Biochemist: Which surface of the target, an alkyl hydroperoxide reductase from Niabella, does this 90-residue minibinder cover?

Structural biologist: Its two helices lie against the target's N-terminal tail, the hydrophobic helix that follows, and a patch of strands and loops bearing aromatic and charged side chains. Every structure and outcome here is a computed prediction, with no laboratory measurement behind it.

Biochemist: The target sequence is: MKLKPRSGIVFLALLLTAACTNKAKEPKPAETATAAADTNMQPAPPPALTEAPSGVMPSFKMVDEKGQFVPLESLKGKKVFVNIWASWCPPCRAEMPSIQNLRKKLGDDKVTFVLLSVDNSFEEATEFKKAHGLKLPIFYPGEQLPVLFNVQAIPSTFIFDEKGTLIRKMEGMENYDTQEYRDLLKG

The starting binder is: PSNPDGDLSPEEREEARREYEEEYEKLQERAEELQRRFQELMRRYRENGGHFSPEDRRRFRRFLRDLRDFQQSFQAFLRALRYFLRRYGQ

Structure prediction before any mutation:
């Protein structure tokens, strides 16, 4: 695979290094070893903070565990359960058993589960899955997160119906192993 | 369900490589557009005596937002590519 940079990427790289001050188009603080204390996914930038999340599934390219691109919108036709998480996030880990139990009770025919990792690398998420026996499909961003998924805190969950309409949004840890969620996802 | 332990077939790997190359091409096009926008803003800045008009200040703030968005997409792409190459690209 040969990926030759052209003038635009070279120019932007030079521009970013030449800025040399903290106003270097404000680099994100480097993700540190203690990512839980570091920047969670920040909300949209201040000028765009007033943008309302759409009530529809965004166009968004992810990668699966095999490294293949998977457009989120290609998952329409079933309900889609999107969970924004990271391996370093204790409340994310605490709710995973309830999500696993929900999936087990529903089966795979009615709902697609999408555990979208915001770890600094996909290896961190895949290694966590292996080490902890996680039985849920994990995905990684292949591009910038859409505004809807640029959440202020994790975990966050978005449930879309078969047509891609947002039918439930949950911020923070939740117990998904309930009749309410089974009915919502079966319906 | 997807099989997370299975490897792509040789044909599937080649298709995935083309998709990574296509995404990289899209990122390069975005970078070139940002380069042109920056160069135009800098030209107007110089022509206006080292000042931005109010409209050009709004354009510059928009440019900075779009540059940050590009940087995030490019970093996500590089992380996905690194994962793919570690798995298949000896």
């Amino acid at each position: 695979m040969k990926l030759k940079p052209r003038s635009g990427i070279v120019f932007l790289a030079l521009l970013l290094t030449a800025a040399c001050t903290n106003k270097a188009k404000e680099p994100k603080p480097a993700e540190t070893a203690t990512a839980a204390a570091d920047t969670n996914m920040q909300p949209a930038p201040p000028p765009a903070l007033t943008e309302a999340p759409s009530g529809v599934m965004p166009s968004f390219k992810m990668v699966d565990e095999k490294g293949q691109f998977v457009p989120l919108e290609s998952l329409k036709g079933k309900k889609v359960f999107v969970n924004i998480w990271a391996s370093w996030c204790p409340p994310c880990r605490a709710e995973m058993p309830s999500i696993q139990n929900l999936r087990k009770k529903l089966g795979d025919d009615k709902v697609t589960f999408v555990l979208l990792s915001v770890d600094n690398s996909f290896e961190e998420a895949t290694e966590f899955k292996k080490a902890h026996g996680l039985k849920l499909p994990i995905f990684y961003p292949g591009e910038q997160l859409p505004v809807l998924f640029n959440v202020q805190a994790i975990p966050s969950t978005f449930i879309f119906d078969e047509k891609g309409t947002l039918i439930r949004k949950m911020e923070g840890m939740e117990n998904y192993d309930t009749q309410e969620y089974r009915d919502l996802l079966k319906g | 369900p997807s099989n997370p332990d299975g490897d792509l077939s040789p044909e599937e790997r080649e298709e995935a490589r083309r998709e990574y190359e296509e995404e990289y091409e899209k990122l390069q096009e975005r970078a070139e557009e940002l380069q042109r926008r920056f160069q135009e803003l800098m030209r107007r800045y110089r022509e206006n005596g080292g000042h931005f008009s109010p409209e050009d200040r709004r354009r510059f703030r928009r440019f900075l937002r779009d540059l940050r968005d590009f940087q995030q997409s490019f970093q996500a792409f590089l992380r996905a590519l690194r994962y793919f190459l570690r798995r298949y690209g000896q």

Each trial alters the incumbent, the best binder so far. The first makes the replacements Q28D and S73D. Binder Q28 touches target P5, R6 and I9 and hydrogen-bonds to the K4 and R6 backbone, while binder S73 meets target E143 and Q144. Does the pair help, hurt or do neither?

Structural biologist: It is predicted to help greatly, and becomes the incumbent. D28 rests against target R6 and I9 without those hydrogen bonds, and binder Y24 now bonds to the target's K4 backbone. D73 keeps serine's bond to the Q144 backbone but sits near the like-charged E143. An acid may suit the basic tail, though the contacts hardly explain so large a gain, and neither replacement can be credited alone.

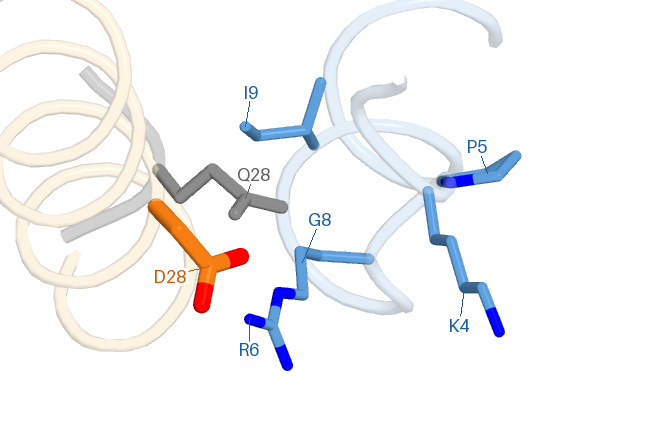
Q28D with target K4, P5, R6 and I9, showing the old side chain in gray, the new one in orange and target residues in blue. Dashes in these pictures mark polar contacts in a single prediction; the text counts only contacts that most of the models share.

Biochemist: F60, in the binder's second helix, has no steady target contact. Is the binder improved by F60L?

Structural biologist: It appears so in the prediction, and L60 is kept. Leucine has no steady contact either, so the interface offers no explanation.

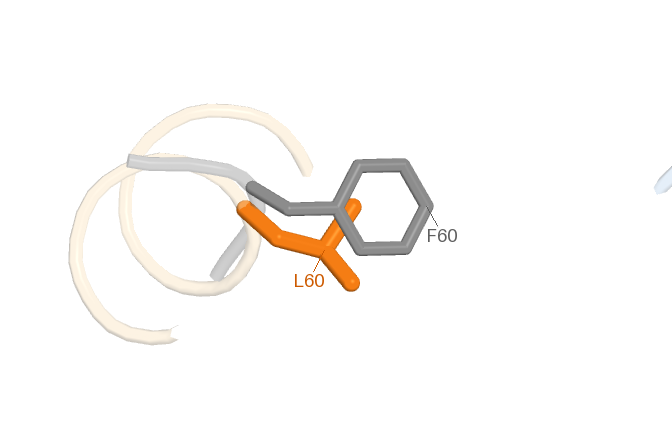
F60L, with no target residue near enough to be drawn.

Biochemist: Binder A76, in the same helix, touches target E143. Imagine the incumbent with only A76Y. How would its affinity compare?

Structural biologist: Predicted affinity is higher, so Y76 is carried forward. The tyrosine lies along the target from Y140 through Q144. Its broad ring probably covers surface that a methyl group cannot reach.

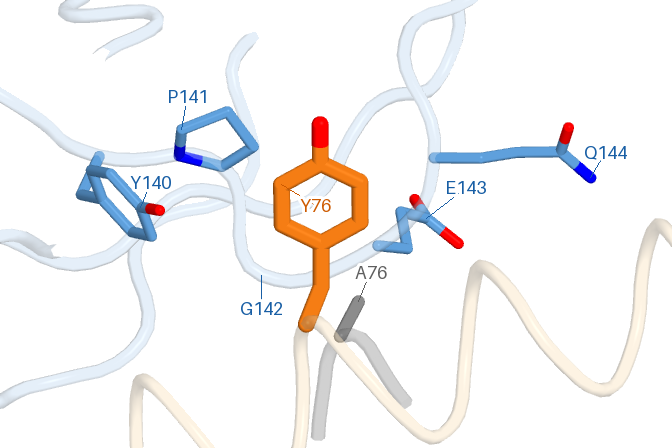
A76Y with target Y140, P141, G142, E143 and Q144.

Biochemist: L8, in the binder's opening loop, rests on target K66 and Q68, and binder D69 touches target Q144. With L8M and D69L, would the complex be more or less stable?

Structural biologist: Less stable, as modelled, so both are dropped. M8 keeps leucine's partners, but L69 only grazes Q144, and binder F84 and R87 lose touch with target G67 and K66. Leucine may be a poor match for a polar glutamine, though either replacement could be responsible.

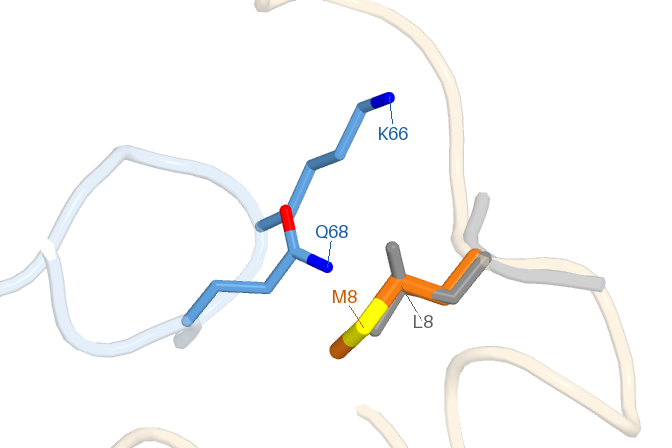
L8M with target K66 and Q68.

Biochemist: In the incumbent, binder F63 lies against L15 of the target's hydrophobic helix. How do you rate F63Y?

Structural biologist: It hurts badly in the prediction, and F63 stays. The binder shifts position, Y63 scarcely reaches L15, and binder F38 and L67 come away from target L15 and L16. The added hydroxyl is probably hard to accommodate among nonpolar side chains with no hydrogen bond to offer.

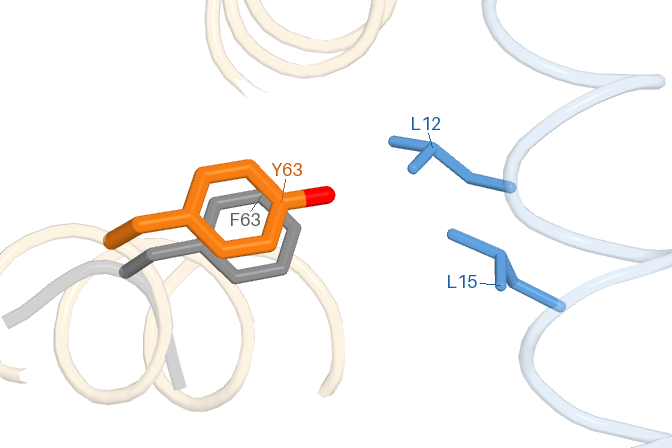
F63Y with target L12 and L15.

Biochemist: P4, in the binder's opening loop, now just brushes target K66. Does P4G improve the binder?

Structural biologist: It appears not; predicted binding is about the same, and the incumbent stands. Glycine is equally marginal at K66, suggesting that proline's ring contributes little here.

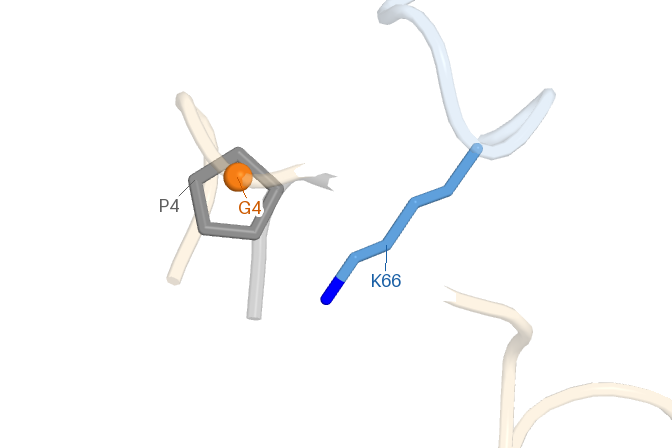
P4G with target K66.

Biochemist: Binder L34, in the first helix, sits against target L12, while L85, in the second, grazes target M1. What happens to affinity with L34K and L85Y?

Structural biologist: It is expected to fall, so neither is kept. K34 leaves L12 and merely skims target F11. Y85 still only grazes M1, which loses its contacts with binder R17 and F84. A charge facing the hydrophobic helix is a plausible cause, but the pair is not separated.

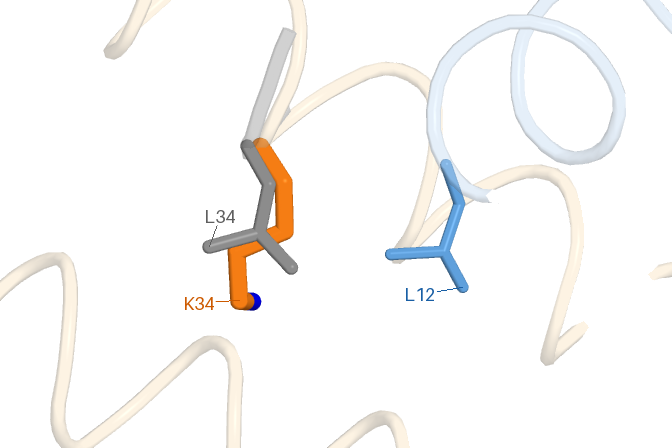
L34K with target L12.

Biochemist: In the binder's second helix, Q71 touches target L16 and A80 hardly reaches target V63. Would Q71L with A80V make the complex more or less stable?

Structural biologist: More stable by prediction, giving a new incumbent. L71 keeps the L16 contact, and V80 nestles among target V63, F69, Y140 and G142, although binder F63 and L67 let go of target L15 and L16. Valine seems to fill a hydrophobic hollow, and leucine is a natural neighbor for leucine, but the gain belongs to the pair.

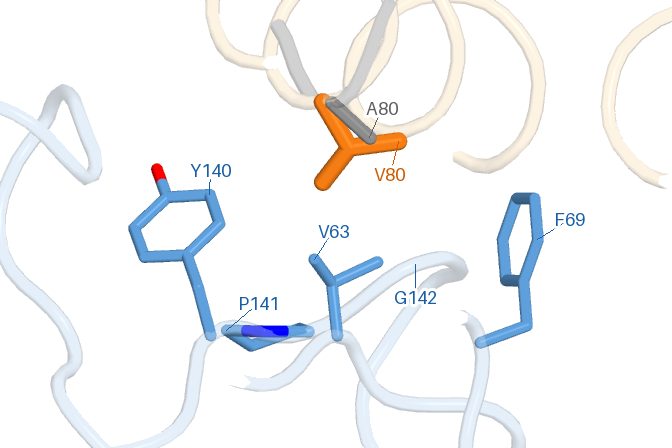
A80V with target V63, F69, Y140, P141 and G142.

Biochemist: Binder L8 still rests on target K66 and Q68, and E19, in the first helix, touches target F69. Are L8Q and E19L helpful, harmful or neutral?

Structural biologist: Harmful, according to the prediction, and both are discarded. Q8 and L19 retain only faint contact with those partners. Looser packing at either site could explain it; a hydrophobic residue beside an aromatic ring does not guarantee a fit.

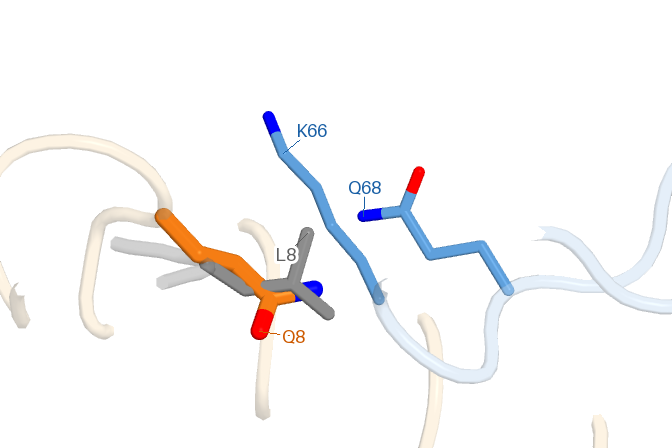
L8Q with target K66 and Q68.

Biochemist: E21, in the binder's first helix, touches target M1. Is E21T an improvement?

Structural biologist: Apparently not; computed binding hardly changes, so E21 remains. Threonine just brushes target M1 and L3, which suggests that glutamate's charge and reach matter little here.

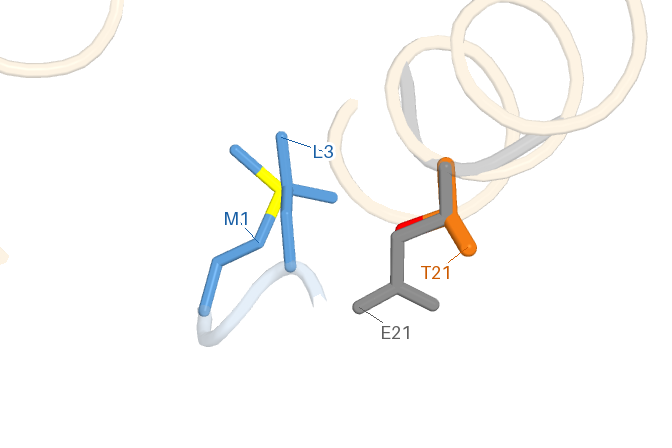
E21T with target M1 and L3, the old binder overlaid on the new pose.

Biochemist: Binder Y76 spans target Y140 through Q144. Imagine changing only that residue, with Y76A. How does affinity compare with the incumbent's?

Structural biologist: Predicted affinity is lower, and Y76 stays. Alanine reaches only E143, and binder R79 loses its packing against target N120 and its hydrogen bond to Y140. The ring thus seems valuable even with V80 present, and may also help position R79.

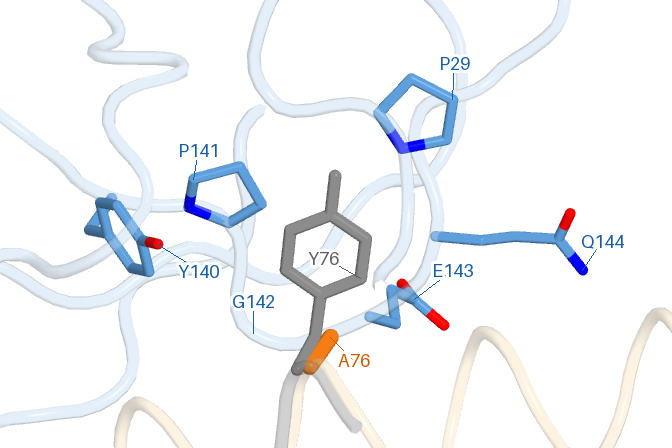
Y76A with target Y140, P141, G142, E143 and Q144.

Biochemist: Binder E32, in the first helix, touches target G8, and R82, in the second, forms a salt bridge with target E123. What would E32P and R82M do to the complex's stability?

Structural biologist: The modelled complex is less stable, so the incumbent holds. P32 has little contact with G8, and M82 has no steady partner. Binder Y24, F38 and L71 also lose target R6, F11 and L16, respectively. Proline may distort the helix, and methionine cannot pair with an acid; either could account for the loss.

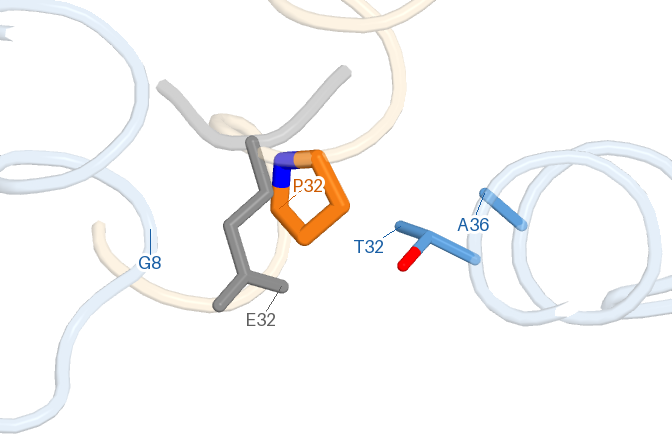
E32P with target G8, T32 and A36, the old binder overlaid on the new pose.

Biochemist: Binder L8 contacts target K66 and Q68, while E23, in the first helix, leans on target K61 and F69 and forms a salt bridge with K61. What is your rating for L8F with E23D?

Structural biologist: The pair is predicted to hurt and is not kept. F8 retains both partners. D23 keeps the salt bridge but loses the packing, presumably because it is shorter. Binder R82, F84 and R87 also lose their contacts with target E123, G67 and K66. Position 8 never changes alone, so its own preference remains uncertain.

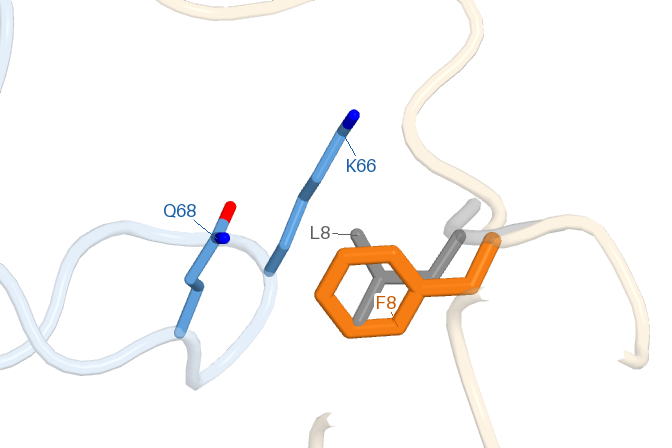
L8F with target K66 and Q68.

Biochemist: F74, in the binder's second helix, lies against target I9, and binder R82 pairs with target E123. Is the binder improved by F74K and R82L?

Structural biologist: It appears not; predicted binding worsens, and both are rejected. Neither new residue holds a steady target contact, and the binder shifts. Its F77 picks up target F69, but its Y24 loses target R6 and its D28 loses R6 and I9. Lysine probably suits isoleucine poorly, though the lost salt bridge could also contribute.

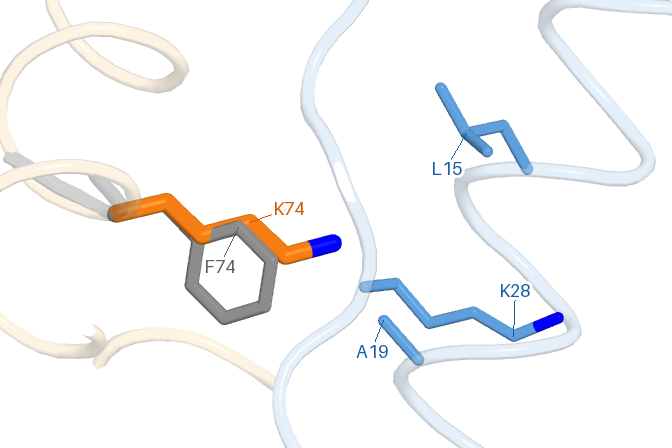
F74K with target L15, A19 and K28, the old binder overlaid on the new pose.

Biochemist: Binder E21 touches target M1. Suppose the only difference from the incumbent is E21F. How would affinity compare?

Structural biologist: It is predicted to be comparable, so the incumbent is unchanged. F21 lies against M1, but binder R17 and Y20 lose that contact. Binder D28 gains a hydrogen bond to target S7, while Y24 loses its bond to the K4 backbone. Since threonine is also neutral, the position seems tolerant.

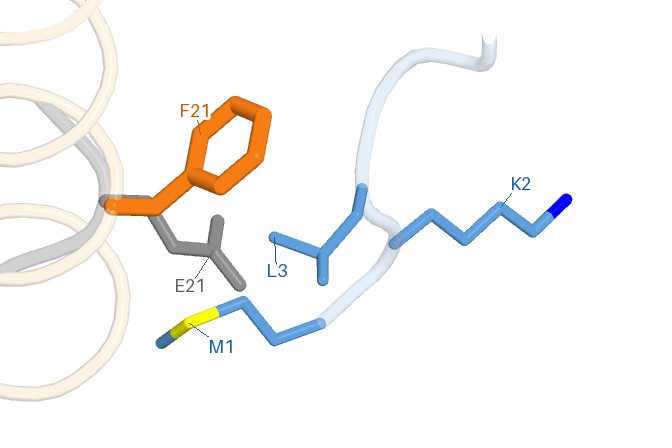
E21F with target M1, K2 and L3.

Biochemist: Which design is best overall?

Structural biologist: The one carrying Q28D, F60L, Q71L, S73D, A76Y and A80V. It is predicted to bind far better than the start, with a confidently modelled interface. Its sequence is: PSNPDGDLSPEEREEARREYEEEYEKLDERAEELQRRFQELMRRYRENGGHFSPEDRRRLRRFLRDLRDFLQDFQYFLRVLRYFLRRYGQ

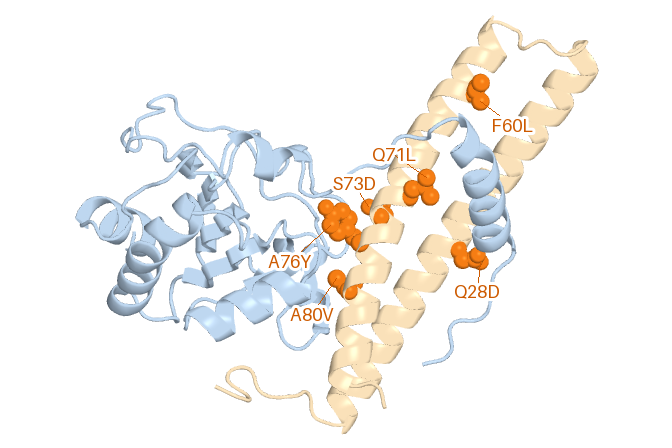
The whole final complex, with the target in pale blue, the binder in pale orange and side chains that differ from the start as orange spheres.

Biochemist: So what does this target want from a binder?

Structural biologist: The predictions favor a nonpolar face against the target helix from I9 to L16, supplied by binder L34, F38, L67, F70, L71 and F74. They favor a broad aromatic at binder position 76, along target Y140 to Q144, the best-isolated gain in contact. Beside it, a small branched hydrophobe at 80 fits against target V63 and F69, though its support comes from a paired change, as does that for the aspartates at 28 and 73.

Around these, the best model matches charges, with binder E23 at target K61 and binder R82 and R86 at target E123. Binder Y20, Y24, Y83 and Y88 hydrogen-bond to target backbone, though none is varied. Binder positions 4 and 21 look tolerant, and leucine is preferred to phenylalanine at 60 for reasons the contacts do not reveal.

The predictions argue most strongly against a hydroxyl on binder F63, and plainly against shrinking Y76 to alanine. More tentatively, since these changes come in pairs, they disfavor lysine at 34 or 74, proline at 32, shortening E23, replacing L8 and giving up the charge at 82.